Fitting a nanobody to a charged helical face of a DUF4242 protein

The site on this DUF4242 domain-containing protein from Pseudomonadota is a helical face where small hydrophobic patches lie among glutamates and arginines, with more arginines nearby. A binder has to cover the greasy parts without stranding charges that would otherwise sit comfortably in water. All structures and binding outcomes here come from computation, and none has been measured.

Target: MTIFSVRRRRAWVEPSQLEATAVKSERIANGQMRGRLRWIRSYILQEADGSLGSICIYEAHSAEVIAQHARLVGMPADEITPIRNTVIVQDDPIRRSRPETDAWSTRNPNRQERTEP

Starting nanobody: EVQLVESGGGLVQAGESLRLSCAASGSISGILSMGWYRQPPGKQREGVAAIESDGILSYAESVKGRFAISKANAKNTVYLQMNSLRPEDTAVYYCKVLRRLENYWGQGTQVTVSS

Co-folded model of the target and the binder:
Amino acid sequence: MTIFSVRRRRAWVEPSQLEATAVKSERIANGQMRGRLRWIRSYILQEADGSLGSICIYEAHSAEVIAQHARLVGMPADEITPIRNTVIVQDDPIRRSRPETDAWSTRNPNRQERTEP
Amino acid sequence: EVQLVESGGGLVQAGESLRLSCAASGSISGILSMGWYRQPPGKQREGVAAIESDGILSYAESVKGRFAISKANAKNTVYLQMNSLRPEDTAVYYCKVLRRLENYWGQGTQVTVSS
Repeated sequence: MTIFSVRRRRAWVEPSQLEATAVKSERIANGQMRGRLRWIRSYILQEADGSLGSICIYEAHSAEVIAQHARLVGMPADEITPIRNTVIVQDDPIRRSRPETDAWSTRNPNRQERTEP
Repeated sequence: EVQLVESGGGLVQAGESLRLSCAASGSISGILSMGWYRQPPGKQREGVAAIESDGILSYAESVKGRFAISKANAKNTVYLQMNSLRPEDTAVYYCKVLRRLENYWGQGTQVTVSS
């Protein structure tokens, strides 16, 4: 399987829509599409128009699998780009309180768990 | 913050059953789903079963018909009944709670199924 970056532009007007999408995205990825893709993490973006978008990182057999997942969930997959290499300089920030910022990265001492879109 | 307390793992023989439990406490309003992931030896963590706040249940295909997830809402506790266990079910099982776009993970409990 290959790692992909998935850009979702202006996908959500408010956080509650994103919450509903995240639950459905996980259910489909772990259920009917199990073994075809693996959701790794998401960065939630503040779009210029005030809406929310994302950059999501998936492991999948192909870009078409990612597009199928997006269709089943009901979210955009505006750009699906294979990731050739990963360079990790430092870990994502650890969230310890309620930041007013974007990133929803995790807090467990286990391997960096996924951010949910 | 959400605290998770897992229990119920152990060593069993193929064909036997185990029941895992995970109790959530602390800031429990806004929980969207509760469930279980597992990490087999030398493999990546994978989803097993989940129950959403609206009652939707989901299962990995490999465990359908053998595993059953349930929730005691008054206790914010999720259970995983694992029947007809197979050696390939051997893994560290992690409780996972999604609350307000944040994932909370338990420390994991070992399940070992010997042939």

Numbering runs sequentially along each chain, not by an antibody scheme. Swaps are always in the binder, and each is made on the best design so far.

At the start, the binder's CDR1 and CDR3 lie against the target helix around E19 and V23, while CDR2 meets target R27. The framework takes part too: binder Y37 hydrogen-bonds to target E26 and N30, Q44 to target R38, and E46 pairs with target R34.

Step 1. L32M replaces a CDR1 leucine that rests on target E19 and V23. The swap weakens predicted affinity, so the leucine stays. Methionine reaches the same residues in a shifted pose, and its longer, more flexible chain may simply fit less snugly.

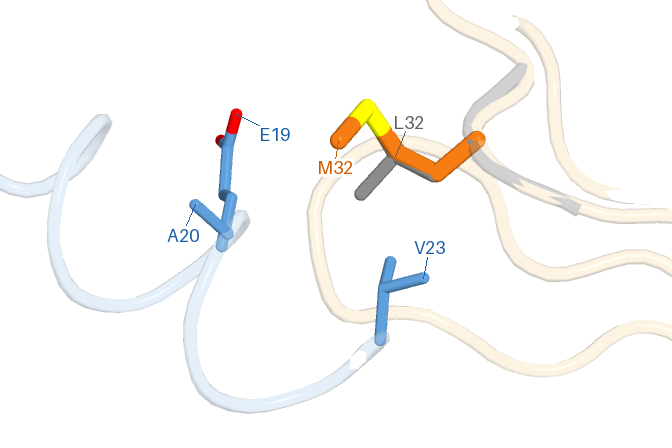
L32M near target E19, A20 and V23, with the old binder laid onto the new pose; in close-ups the old side chain is gray, the new one orange and the target blue. In every panel, a dashed line is a polar contact in that particular model; the text counts only contacts that most of the models share.

Step 2. K96N, E102L, N103D and Y104W go into CDR3 together. Binder K96 forms a salt bridge with target E26, and E102 with target R95, while N103 and Y104 have no consistent partner. Predicted affinity falls steeply, and the set is dropped. No reliable pose emerges. Removing those charge pairs is a plausible cause, though the swaps cannot be judged separately.

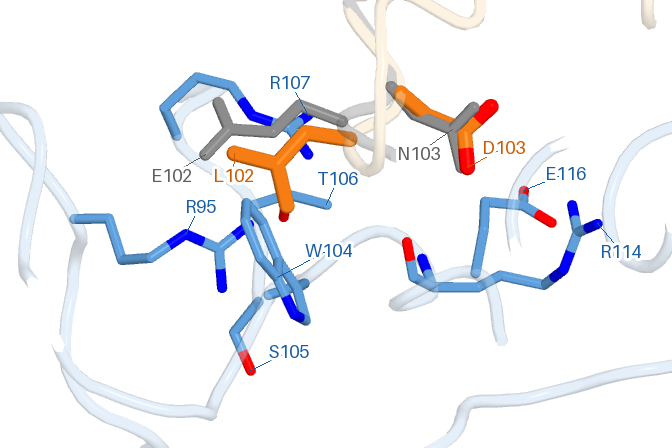
E102L and N103D overlaid on the earlier pose, near target R95, W104 and R107.

Step 3. R99S shortens a CDR3 arginine that has no regular contact with the target. I would expect much weaker binding from this variant, and it is not kept. The model cannot place the binder with confidence, a result the contacts do not explain.

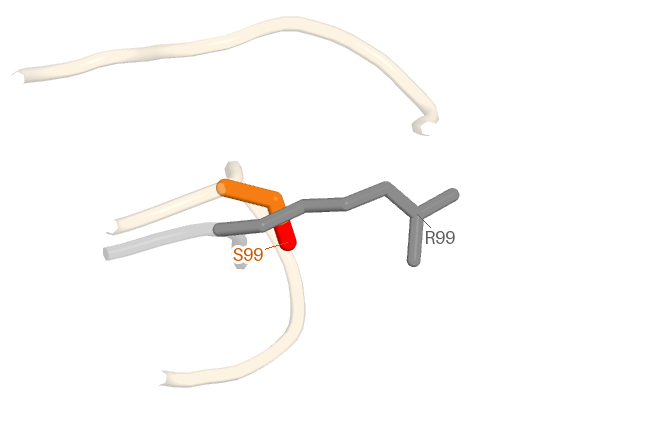
R99S overlaid on the earlier pose, with no target residue close enough to draw.

Step 4. L32K puts a positive charge where leucine covers target E19 and V23. The binder is expected to bind far less tightly, so leucine remains. There is no trustworthy pose. Lysine might in principle pair with the glutamate, but its charge probably sits badly beside the valine.

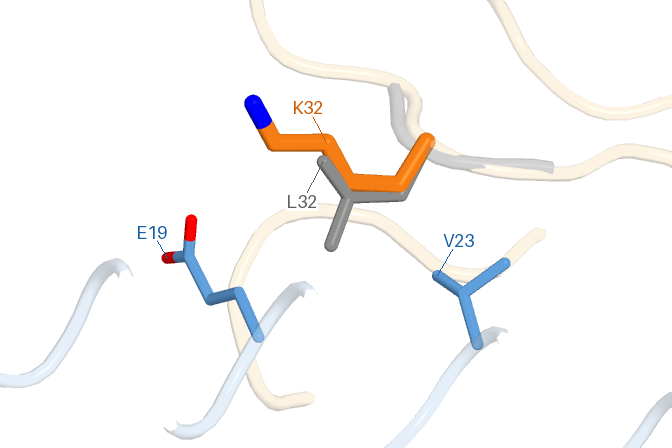
L32K overlaid on the earlier pose, beside target E19 and V23.

Step 5. L98I alters a CDR3 leucine that only grazes target V23. This sharply weakens predicted affinity and is discarded. No convincing pose is found. Isoleucine is just as greasy but branches closer to the backbone, so I suspect shape or loop conformation.

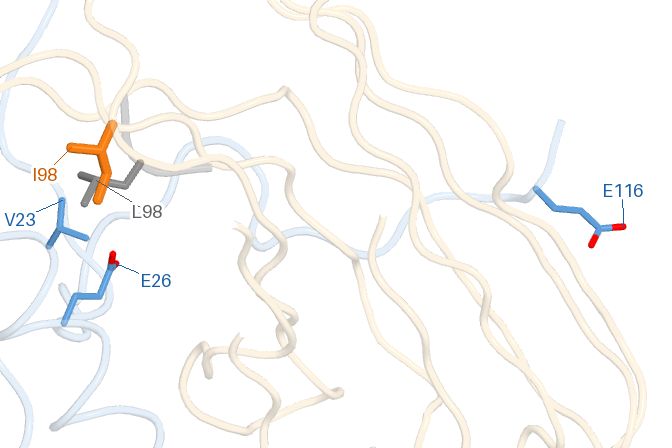
L98I with target V23, E26 and E116.

Step 6. E102Y substitutes an aromatic ring for the glutamate paired with target R95. With tyrosine in place, computed affinity drops a long way, and the glutamate stays. The docking becomes uncertain. A ring can stack against arginine, but it cannot balance the charge, which is likely what matters here.

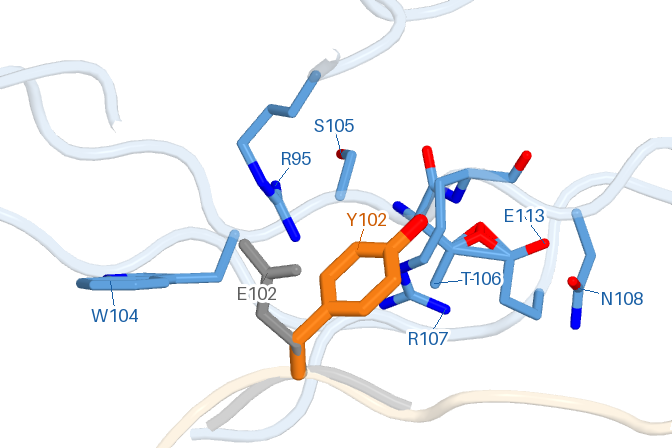
E102Y overlaid on the earlier pose, near target R95, W104 and R107.

Step 7. L101K changes the CDR3 leucine nestled against target L18, E19 and W104. My reading of the prediction is that it greatly weakens binding, and it goes no further. The binder has no dependable pose, probably because lysine brings a charge into a largely hydrophobic contact.

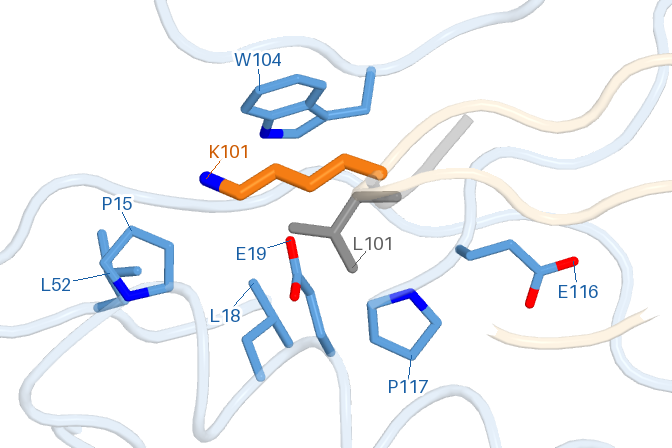
L101K overlaid on the earlier pose, among target P15, L18, E19 and W104.

Step 8. R100T replaces a CDR3 arginine that brushes target E19. The binder is expected to bind less tightly, so arginine is retained. The pose shifts, and threonine makes the same glancing contact. Its branching next to the backbone may suit this loop poorly, but the contacts give no clear reason.

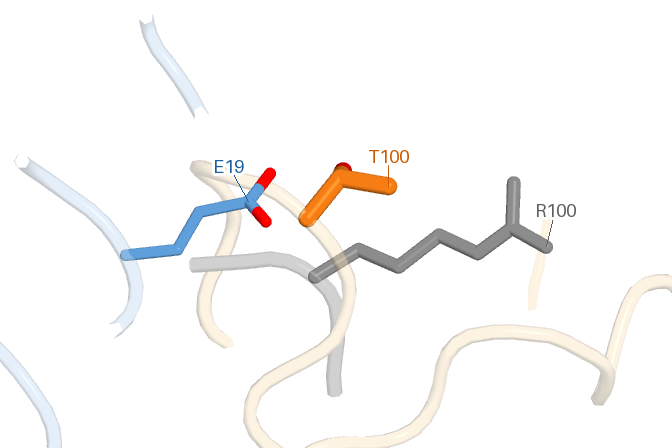
R100T beside target E19.

Step 9. E102K reverses the charge that faces target R95 in a salt bridge. The swap severely weakens predicted affinity and is rejected. No credible pose remains, as one might expect when attraction to an arginine turns into repulsion.

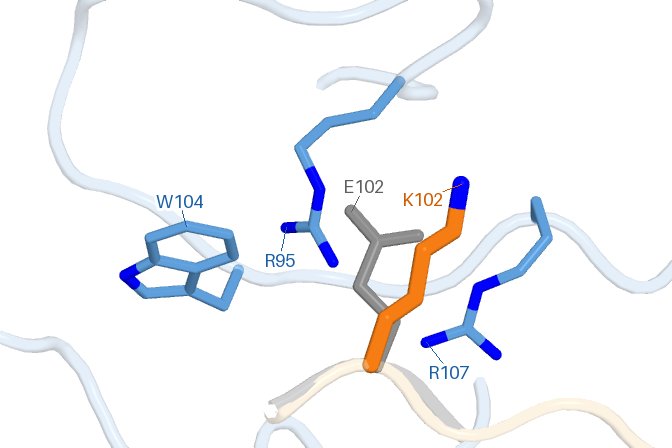
E102K overlaid on the earlier pose, near target R95, W104 and R107.

Step 10. K96R exchanges one basic side chain for another at the salt bridge to target E26. Predicted affinity rises, and this becomes the best design so far. The bridge survives in a shifted pose. Arginine's broad guanidinium group may meet the carboxylate at a better angle in this setting.

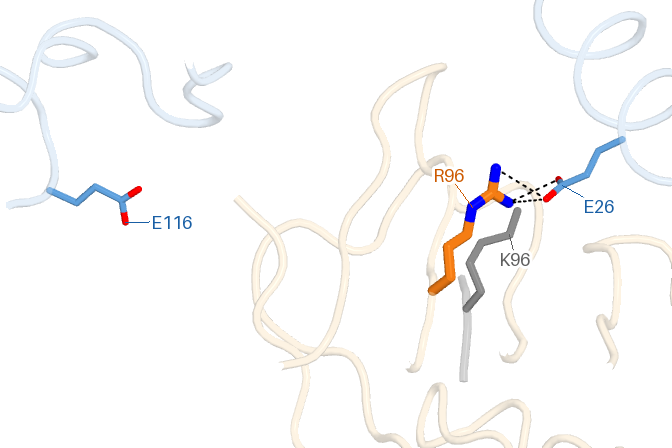
K96R with target E26 and E116.

Step 11. N103S trims a CDR3 asparagine with no lasting partner on the target. I expect stronger binding from this prediction, and the serine is carried forward with R96. The pose moves, yet serine finds no stable contact either. Any benefit is presumably indirect, perhaps through the shape of the loop.

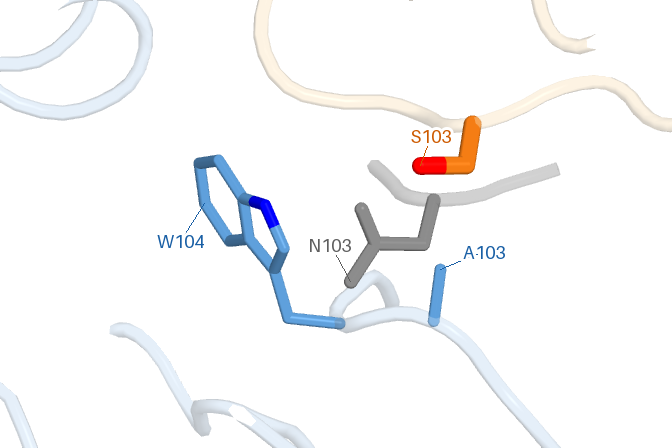
N103S near target A103 and W104.

Step 12. S27Y in CDR1 comes with L98Y, R100H and E102T in CDR3. Binder S27 has no consistent contact, L98 skims target V23 and E26, R100 skims target E19, and E102 pairs with target R95. The variant is expected to bind far less tightly and is set aside. Its pose is unresolved. Losing the glutamate could be enough, so this says little about the other swaps.

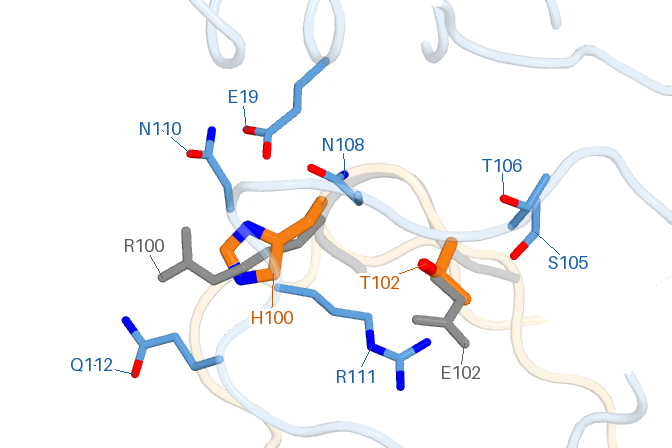
R100H and E102T overlaid on the earlier pose, near target E19, S105 and R111.

Step 13. R100N puts a neutral amide in place of the arginine at the edge of target E19. This leaves predicted affinity about where it is, and the best design so far keeps its arginine. Asparagine makes a similarly light contact in a shifted pose. Positive charge therefore seems dispensable here, and threonine's earlier cost may reflect its shape or the different background.

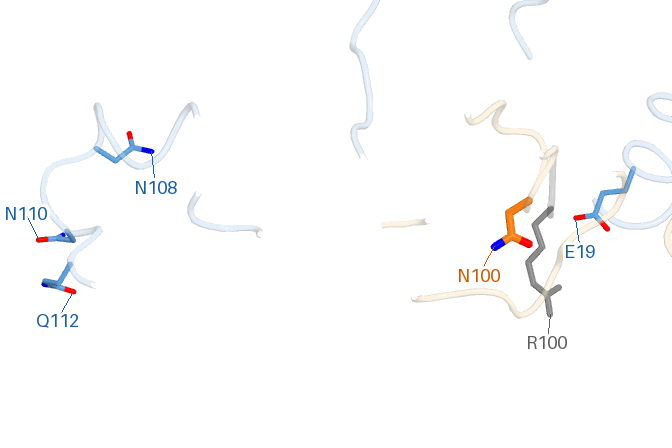
R100N with target E19, N108, N110 and Q112.

Step 14. L32Q, I56H, S58Q and S103R are made together. Binder L32 lies on target E19 and V23; in CDR2, I56 leans on target R27 and S58 just reaches it; S103 has no settled partner. Computed affinity falls heavily, and none is kept. The model offers no firm pose. Making hydrophobic contacts more polar may be responsible, but no single swap can be blamed.

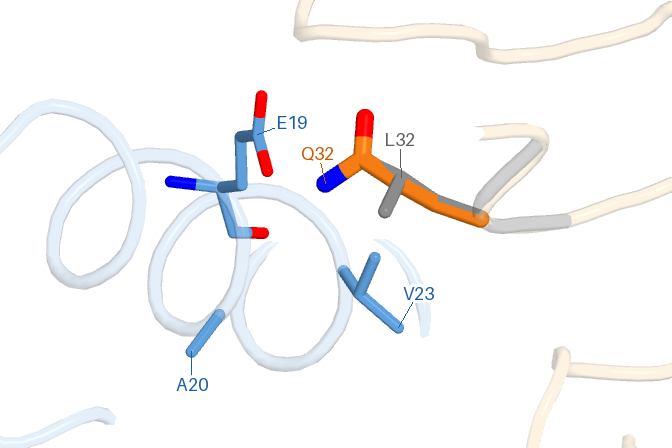
L32Q overlaid on the earlier pose, beside target E19, A20 and V23.

Step 15. L32M is tried again, now alongside R96 and S103, with the leucine still against target E19 and V23. I would expect weaker binding here too, and leucine stays. Methionine keeps those neighbors while the pose shifts. The repeat suggests a local problem of fit.

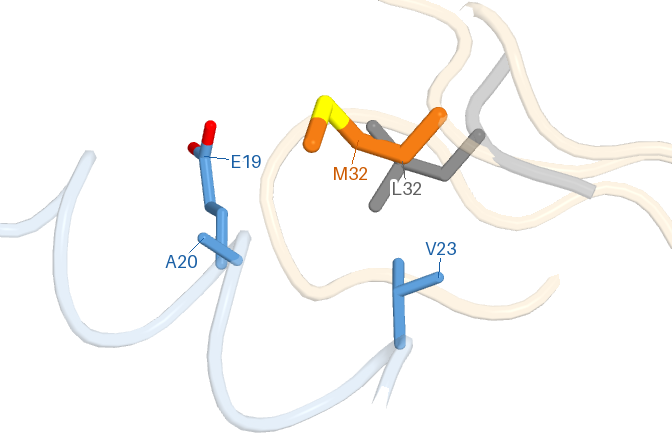
L32M with target E19, A20 and V23.

Step 16. E102F offers target R95 a plain aromatic ring in place of its glutamate partner. The binder is expected to bind much less tightly, and the swap is dropped. In the shifted pose, phenylalanine does lie against the arginine, and binder R99 gains a salt bridge to target E100. Apparently neither makes up for the original charge pair.

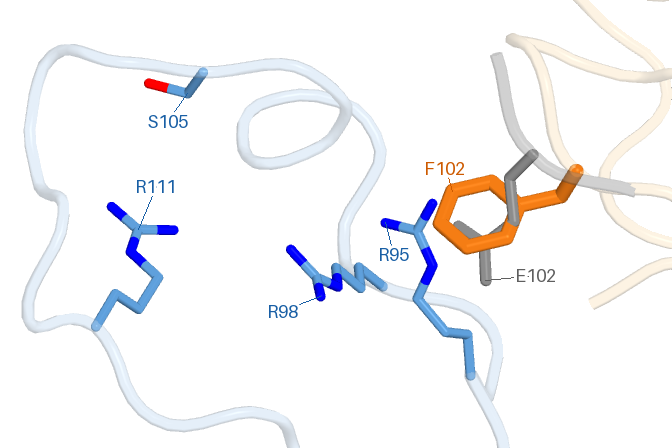
E102F among target R95, R98, S105 and R111.

Step 17. E52F replaces a CDR2 glutamate that contacts target V23 and R27 and forms a salt bridge with the latter. The swap markedly weakens predicted affinity, so glutamate remains. The ring covers target V23, E26 and R27 in a shifted pose. Binder D54 takes over the bridge to target R27 and S33 hydrogen-bonds to target E26, but binder Y37 loses its hydrogen bond to that glutamate. The new network seems a poor substitute for the old.

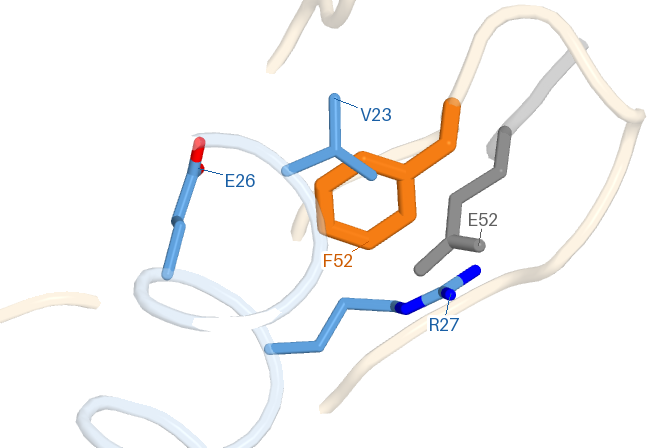
E52F against target V23, E26 and R27.

Step 18. L32A, R96K, L98F and R99S go in together. Beforehand, binder L32 rests on target E19 and V23, R96 pairs with target E26, L98 lightly touches target V23 and E26, and R99 has no regular partner. Predicted affinity rises, and the whole set is carried forward. In the shifted pose, binder F98 spreads over target E19, A22 and V23, A32 retains only E19, and S99 grazes it. Binder K96 keeps the bridge to target E26, which Y37 now presses against. The backbone of binder R100 gains a hydrogen bond to target E19, and L101 reaches target P15. Alanine may make room for the ring, though no swap can take the credit alone. Background evidently matters: R99S fares badly by itself, and R96K undoes an earlier gain.

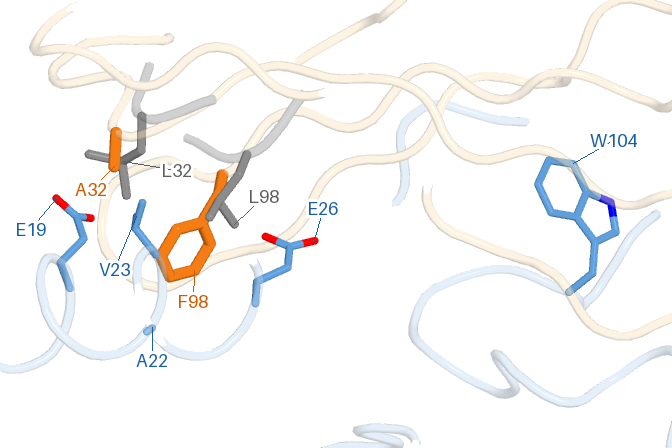
L98F and L32A with target E19, A22, V23, E26 and W104.

Step 19. A32P, L101G, E102Q and Y104F are combined. Binder A32 touches target E19; L101 lies against target P15, L18 and E19, with a backbone hydrogen bond to the last; E102 pairs with target R95; and Y104 brushes target S97. My expectation is far weaker binding, and the set is not kept. No reliable pose is found. Stripping away the leucine and neutralizing the glutamate are the likeliest causes, although neither is isolated here.

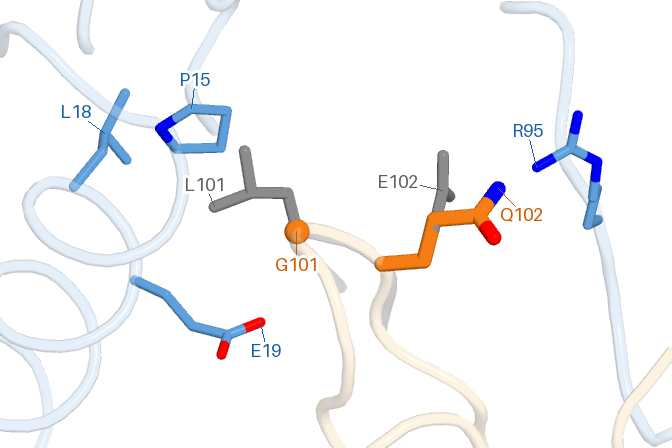
L101G and E102Q overlaid on the earlier pose, near target P15, L18, E19 and R95.

The best design overall comes from step 18. It differs from the start by L32A, L98F, R99S and N103S, has a confidently modelled interface, and is predicted to bind far better.

Final nanobody: EVQLVESGGGLVQAGESLRLSCAASGSISGIASMGWYRQPPGKQREGVAAIESDGILSYAESVKGRFAISKANAKNTVYLQMNSLRPEDTAVYYCKVFSRLESYWGQGTQVTVSS

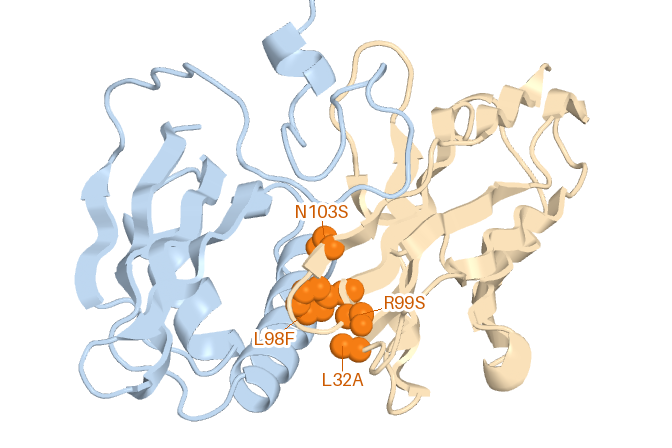
The final complex, with the target pale blue, the binder pale orange and side chains that differ from the start as orange spheres.

The predictions favor a binder that covers this helix with hydrophobic side chains and answers the surrounding charges. Position 102 wants an acid for target R95, and position 52 an acid for target R27, with binder I56 and S58 alongside. Position 96 does well with lysine or arginine facing target E26, depending on its neighbors. Leucine at 101 suits target P15 and L18, and phenylalanine at 98 suits target A22 and V23, at least in company with binder A32 and S99. The backbone at binder 100 and 101 hydrogen-bonds to target E19. Framework Y37, Q44, E46 and G47 hold the target's E26, N30, R34 and R38 region, though none is varied here.

The same predictions argue against aromatic rings in place of either acid, lysine at 32, 101 or 102, methionine at 32, and the β-branched swaps L98I and R100T. Residues with little direct contact, such as 99 and 103, still move the predicted result and are best judged together with the rest of the loop.